Student: The target is a thiol-disulfide oxidoreductase from Pseudomonadota.

Target sequence: MIKVFYDGKCGICSKEINHYKKIAAKDIFAWIDITEVDGSVLNNENLDKIECLRMLHVKDIDNNLYKGIDAFILIWKQLPKWKILARLVNLPVIYSIFKILYNLFAKYRFKQIKYCNTDE

Starting binder: QPISLRQIQNALQDYPQYILIIQQQVRRRGGGPSEEDEYLEDYLRYLRRLLQALERRGLNGQQAQRLYRQLQEYIRRIEQRLRRRRAAA

Modelled complex:
């Protein structure tokens, strides 16, 4: 399965992921809430919990790691009506714009999530 | 795209941890046994799809045969877990 490591306690992030859960085929993704599993799970995946709280992490079936916007692009490619968005975002100029915007959003979101910071 | 033996091996390496992840997530969210069974049934569907893909690829060679037997064993374990859950209900 494609492994999605997400923050289930982030309100905006969890709503987006829950939408993808509803529209995705049930046997494509392993949805892993990093806030509801033991720390050994992330250690076994060679992942850092703080980095997973900063941005989305996804591993494909070959165990290649994708972060942030690249992780979302991978997910969108597997969703029937979101494939067009994935193709559009892969255009060089559009990709750069979305990467910058996502990184700023993720940085701002991480600073505003005191709950995640207190759990670290 | 034909499935590679490496992709099947990666999926089988994930099995022990993913079973634990399903249980942890359901319990910590306050979910019951029926929610866990839904995750297990989805995972079972995935493993059966891998088994069929390996059969279509071909079972030539010791590695393919080992992975096939290991897939069958993991499928059997999930099926048995679901049957035990139903019997306990």
């Amino acid at each position: 399965m494609i492994k999605v490591f997400y923050d289930g306690k982030c309100g905006i992030c969890s709503k987006e992921i829950n939408h993808y859960k509803k529209i995705a085929a049930k046997d494509i993704f392993a949805w892993i809430d990093i806030t509801e599993v033991d720390g050994s799970v992330l250690n076994n995946e060679n992942l850092d919990k703080i980095e997973c709280l900063r941005m989305l992490h996804v591993k494909d079936i070959d165990n290649n790691l994708y972060k942030g916007i690249d992780a979302f692009i991978l997910i969108w490619k597997q969703l029937p009506k979101w494939k067009i968005l994935a193709r559009l975002v892969n255009l060089p100029v559009i990709y750069s714009i979305f990467k910058i915007l996502y990184n700023l959003f993720a940085k701002y979101r991480f600073k505003q999530i005191k709950y995640c910071n207190t759990d670290e | 795209q034909p499935i590679s033996l490496r992709q099947i091996q990666n999926a089988l390496q994930d099995y022990p941890q993913y079973i634990l992840i399903i249980q942890q997530q359901v319990r910590r969210r306050g979910g019951g046994p029926s929610e866990e069974d839904e995750y297990l049934e989805d995972y079972l569907r995935y493993l059966r799809r891998l088994l069929q893909a390996l059969e279509r690829r071909g079972l030539n060679g010791q590695q393919a045969q080992r992975l096939y037997r290991q897939l069958q064993e993991y499928i059997r374990r999930i099926e048995q877990r679901l049957r035990r859950r139903r019997a306990a209900a």

Tutor: Every structure and binding effect here is computed rather than measured.

Student: What happens with binder mutations Ile21 to Glu and Arg29 to Leu?

Tutor: Computed binding goes down sharply, with no reliable pose. Ile21 originally rests against the target's Ile32, Val37 and Val41, a hydrophobic patch that probably disfavors a charge. Leucine also cannot reproduce Arg29's salt bridge to target Asp33 or its hydrogen bond to Tyr6. Either mutation could be responsible.

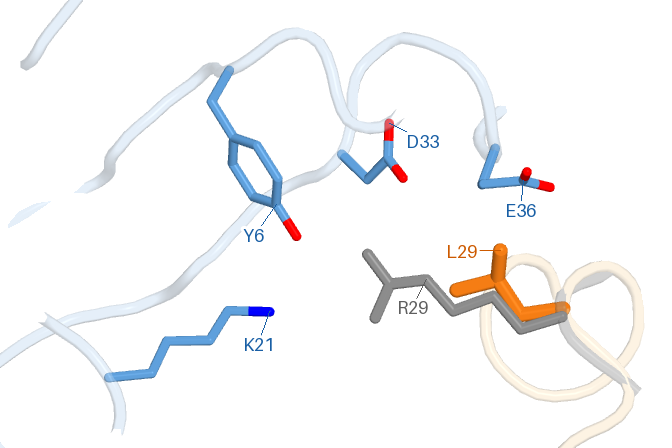
Arg29 to Leu overlaid on the earlier pose, with the old side chain gray, the new one orange, and target Tyr6, Lys21, Asp33 and Glu36 blue. The close-ups each come from a single predicted structure, whose polar contacts are dashed; only those that persist from model to model count as bonds in the text.

Student: And Asp14 to Asn, Ile21 to Phe and Asp42 to Phe?

Tutor: This design comes out far behind in the prediction, without a dependable placement. Asparagine lacks the charge for Asp14's salt bridge to target Lys3. The phenylalanines may crowd the patch beneath Ile21 or disturb Asp42's contact with target Lys26.

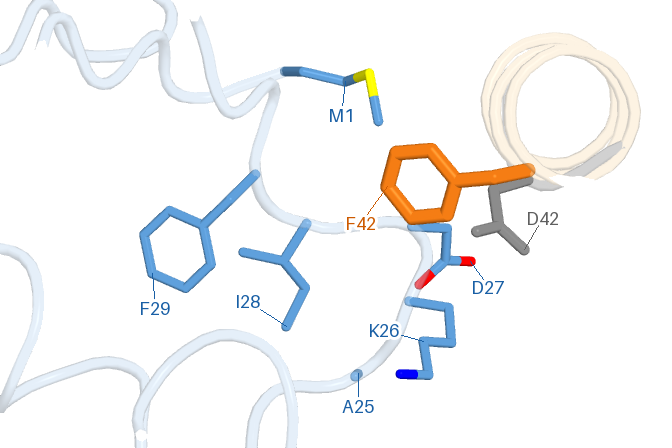
Asp42 to Phe overlaid on the earlier pose, near target Met1, Lys26 and Asp27.

Student: What about Gln25 to Arg, Arg29 to His and Tyr43 to Phe?

Tutor: They are computed to be unfavorable, and the pose changes. Gln25 originally hydrogen-bonds to the target backbone at Trp31 and Asp33, while Tyr43 touches target Met1. Now Arg25 pairs with target Asp7, His29 meets target Lys9, and Phe43 meets target Ile50. These contacts apparently fail to compensate.

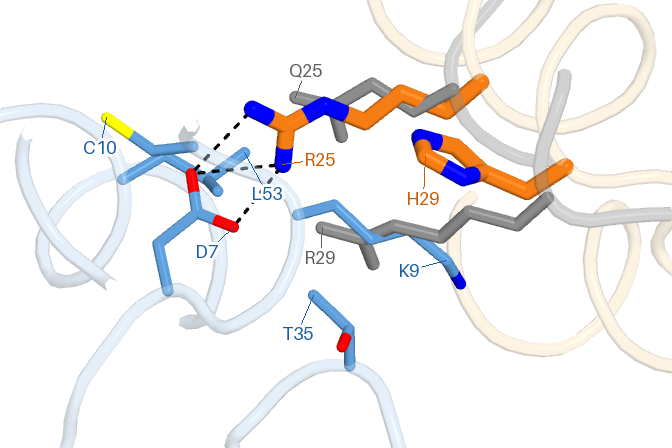
Gln25 to Arg and Arg29 to His near target Asp7 and Lys9, with the old binder overlaid on the new pose.

Student: How does Tyr18 to Glu fare?

Tutor: It is much less likely to bind, by the model, which finds no convincing complex. Tyr18, on the first helix, lies against the target's Met1 and Ala30. A smaller, charged side chain probably suits those nonpolar neighbors poorly.

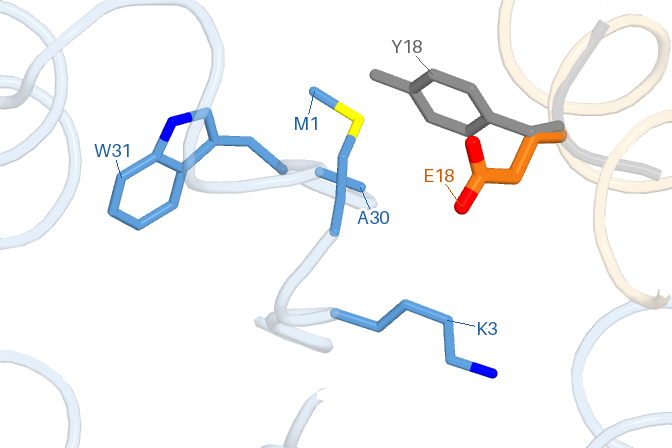
Tyr18 to Glu overlaid on the earlier pose, near target Met1, Lys3 and Ala30.

Student: Suppose we combine Gln17 to Tyr, Arg45 to Ile and Tyr46 to Lys?

Tutor: Computed binding drops steeply, leaving the pose uncertain. In the reference, Gln17 hydrogen-bonds to target Asn44 and Glu45. On the second helix, Arg45 and Tyr46 touch target Asp27, and Tyr46 bonds to the backbone of target Met1. Disrupting either region could explain it.

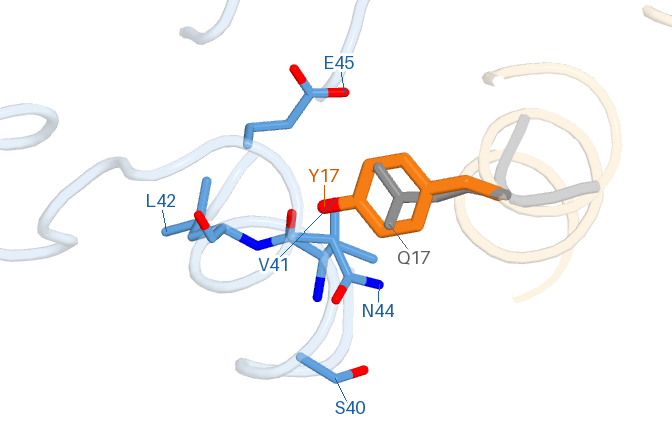
Gln17 to Tyr overlaid on the earlier pose, near target Val41, Asn44 and Glu45.

Student: What of Asn10 to Leu, Arg28 to Gln and Arg49 to Ile?

Tutor: That combination is computed to be strongly unfavorable and cannot be placed reliably. It removes the charges pairing Arg28 with target Asp38 and Arg49 with target Asp27, plus the amide linking Asn10 to target Ile61's backbone. The salt bridges are plausible losses to blame, though neither is isolated.

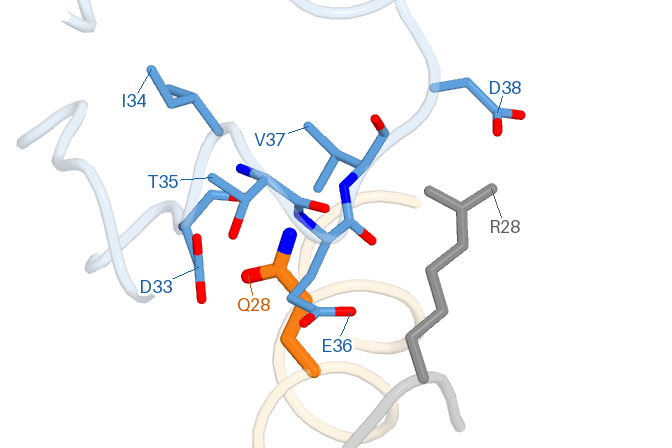
Arg28 to Gln overlaid on the earlier pose, near target Glu36, Val37 and Asp38.

Student: And Tyr18 to Val?

Tutor: It falls far behind in the prediction, with no trustworthy pose, so the starting binder remains the reference. Valine is nonpolar but may be too short to cover target Met1 and Ala30. Together with the glutamate result, this suggests that the ring's size and shape matter.

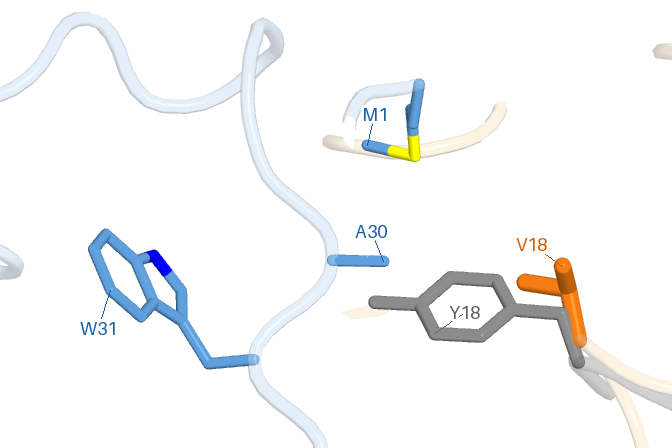
Tyr18 to Val near target Met1, Ala30 and Trp31.

Student: What does Gln17 to Asn do?

Tutor: Computed binding goes up, and this becomes the reference. The shorter amide keeps the hydrogen bonds to target Asn44 and Glu45, adds one to the backbone of Val41, and nestles against Asn44. That closer fit seems to outweigh binder Arg28 losing its bond to target Glu36's backbone.

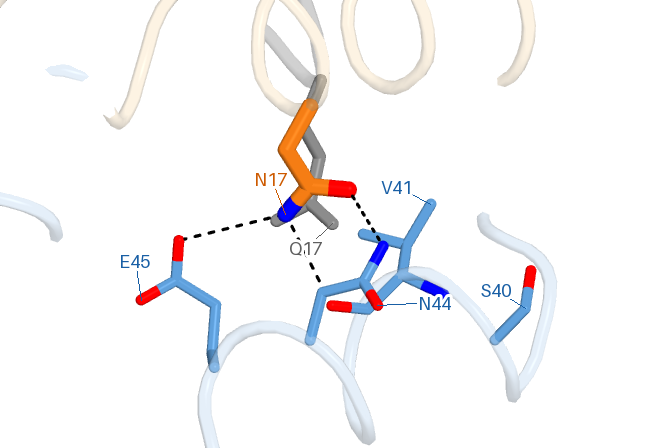
Gln17 to Asn beside target Val41, Asn44 and Glu45.

Student: How about Gln1 to Ser with Asn10 to Ile?

Tutor: The pair comes out ahead in the prediction, and both are kept. In the reference, Asn10 only grazes the target's Ile61, Asp62 and Asn63, whereas Ile10 sits against Asp62 and Asn63. Binder position 1 has no lasting contact either way, so improved packing is the likelier explanation, though untested alone.

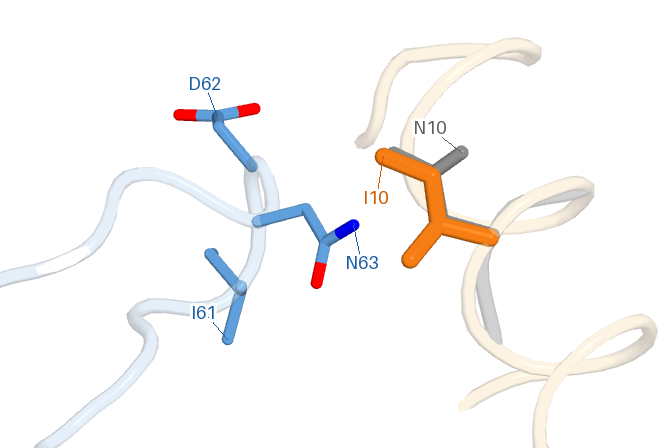
Asn10 to Ile beside target Ile61, Asp62 and Asn63.

Student: And the binder's Gln63 to Arg?

Tutor: Predicted binding is essentially unchanged, so the mutation is not kept. Neither side chain at this third-helix position steadily engages the target.

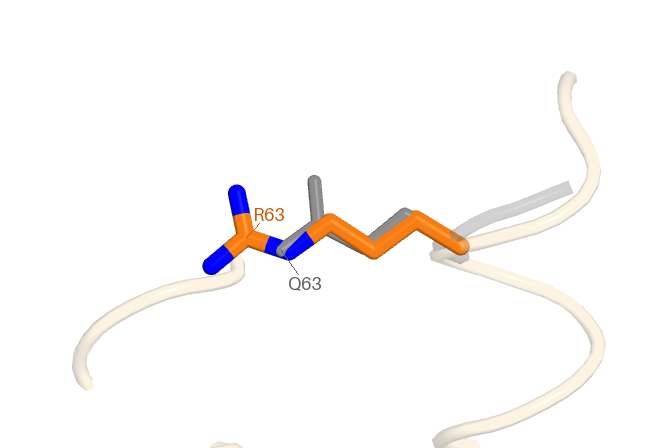
Gln63 to Arg, with no target residue close enough to draw.

Student: What comes of Ser4 to Thr, Leu67 to Gln and Arg85 to Asn?

Tutor: By the model, this design is more likely to bind, and all three join the reference. Position 4 is in a loop and the others are in the third helix. None consistently touches the target before or after, so the contacts do not explain the gain.

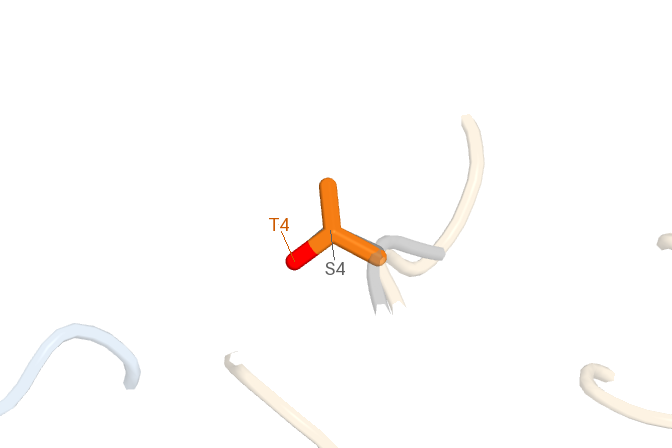
Ser4 to Thr, with no target residue close enough to draw.

Student: What about Gln24 to Phe?

Tutor: It is computed to be unfavorable. The ring gains contact with target Val41 but cannot make Gln24's hydrogen bonds to the side chain and backbone of target Asp38. Neighboring binder residues suffer too: Arg28 loses its salt bridge to Asp38, and Gln25 leaves target Val37. Extra packing apparently cannot replace this network.

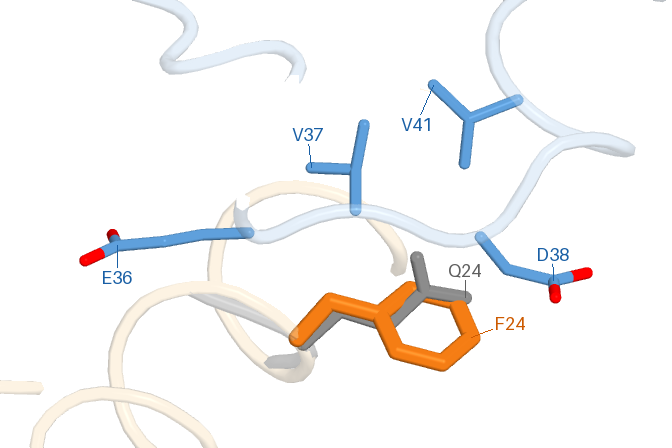
Gln24 to Phe beside target Val37, Asp38 and Val41.

Student: And Arg6 to Ala, Arg28 to Lys and Arg29 to Ile?

Tutor: Computed binding goes down. The arginines' respective salt bridges to target Asp62, Asp38 and Asp33 disappear, although binder Asn17 regains a hydrogen bond to target Glu45. Ala6 and Ile29 make no lasting contact, and Lys28, despite its charge, merely touches target Glu36. The individual costs cannot be separated.

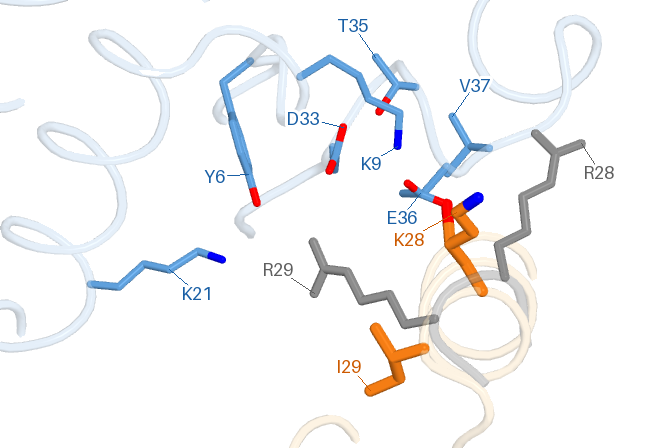
Arg28 to Lys and Arg29 to Ile near target Tyr6, Asp33, Glu36 and Val37.

Student: How do Asn17 to Gln, Arg29 to Gln and Tyr43 to Gln fare?

Tutor: The prediction puts them far behind, with no settled pose. The first reverses an earlier gain, the second removes the charge facing target Asp33, and the third takes away the ring against target Met1. All may contribute.

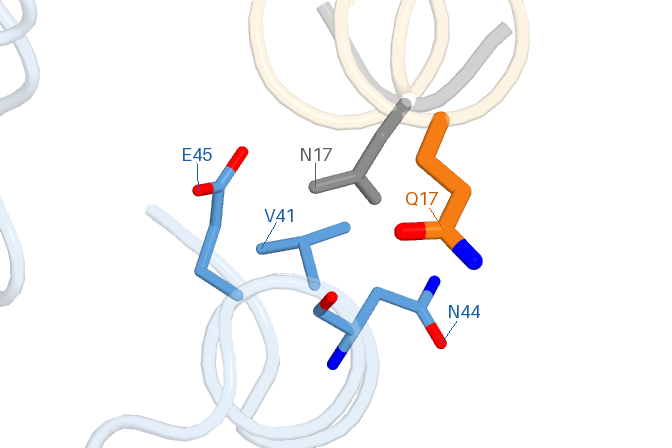
Asn17 to Gln overlaid on the earlier pose, near target Val41, Asn44 and Glu45.

Student: What happens with Asn17 to Tyr and Leu20 to Lys?

Tutor: The design is less likely to bind, by the model. Tyr17 still bonds to target Asn44, but Asn17's packing and backbone hydrogen bond at target Val41 vanish, as does Leu20's contact there. Uncovering that valine is a plausible cost shared by both mutations.

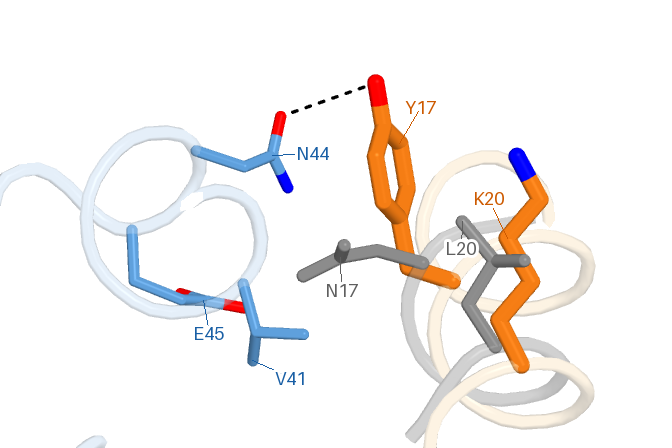
Asn17 to Tyr and Leu20 to Lys near target Val41, Asn44 and Glu45.

Student: And Gln24 to Lys?

Tutor: It comes out behind in the prediction. Lys24 forms a salt bridge with target Asp38, but glutamine's hydrogen bonds are lost, along with binder Arg28's bridge to Asp38 and Gln25's contact with target Val37. As with phenylalanine, a new contact seems to cost a better arrangement.

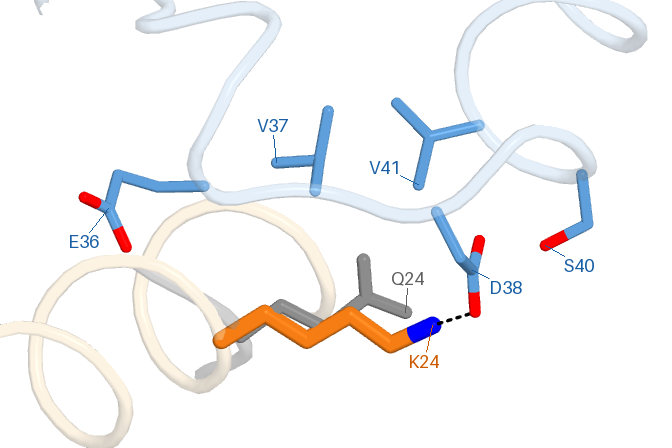
Gln24 to Lys beside target Val37, Asp38 and Val41.

Student: What about Ile21 to Met, Gln25 to Glu and Tyr46 to Asn?

Tutor: Computed binding falls sharply, and no credible pose emerges. Methionine may fit target Ile32, Val37 and Val41 less snugly than isoleucine. Glu25 would bring negative charge near target Asp33, where Gln25 bonds to the backbone, and Asn46 may not reach target Met1. No single cause is isolated.

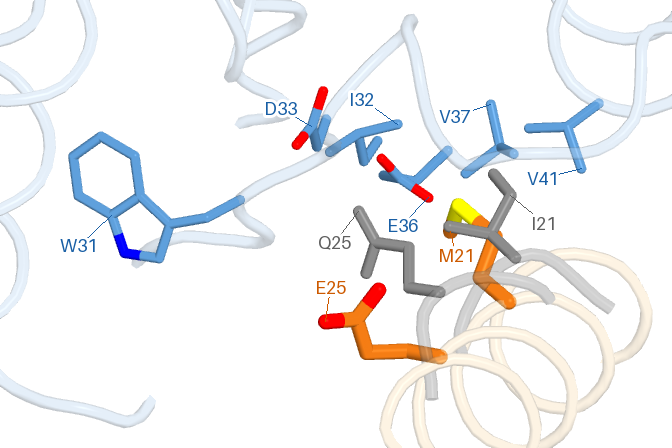
Ile21 to Met and Gln25 to Glu near target Ile32, Asp33, Val37 and Val41.

Student: Which design is best overall?

Tutor: The one carrying Gln1 to Ser, Ser4 to Thr, Asn10 to Ile, Gln17 to Asn, Leu67 to Gln and Arg85 to Asn. It comes out far ahead of the start in the prediction, with a confidently modelled interface.

Final binder: SPITLRQIQIALQDYPNYILIIQQQVRRRGGGPSEEDEYLEDYLRYLRRLLQALERRGLNGQQAQRQYRQLQEYIRRIEQRLRRNRAAA

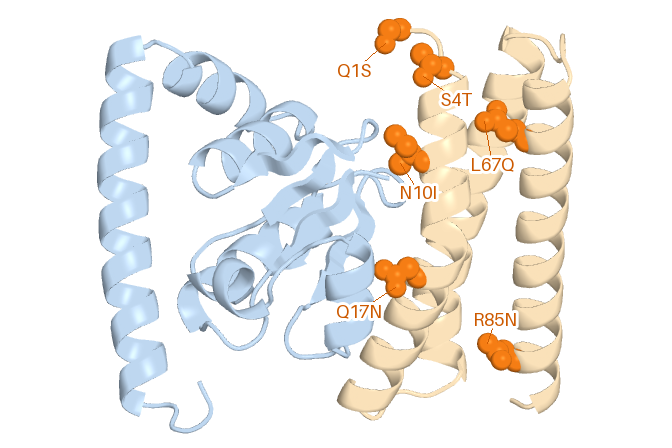
The final complex, with the target pale blue, the binder pale orange and the mutated side chains as orange spheres.

Student: So what does this target want from a binder?

Tutor: The predictions favor a first helix with a nonpolar center: a ring at Tyr18 against target Ala30, Leu20 on target Val41, and Ile21 on target Ile32, Val37 and Val41. Around it they favor amides that reach the target backbone, with Asn17 bonding to Val41, Gln24 to Asp38 and Gln25 to Asp33. Ile10 adds packing at target Asp62 and Asn63, while the second helix's Tyr43 and Tyr46 cover target Met1.

Complementary charges also appear useful. Binder Arg6, Arg28, Arg29 and Arg49 pair with target Asp62, Asp38, Asp33 and Asp27, respectively, and binder Asp14 pairs with target Lys3.

The evidence is clearest at binder positions 17, 18 and 24, where mutations occur alone; the rest relies on contacts and combined mutations. The predictions argue against shrinking Tyr18, trading Gln24's hydrogen bonds for a ring or a positive charge, putting charge in the nonpolar center, or removing the arginines that face the target's aspartates.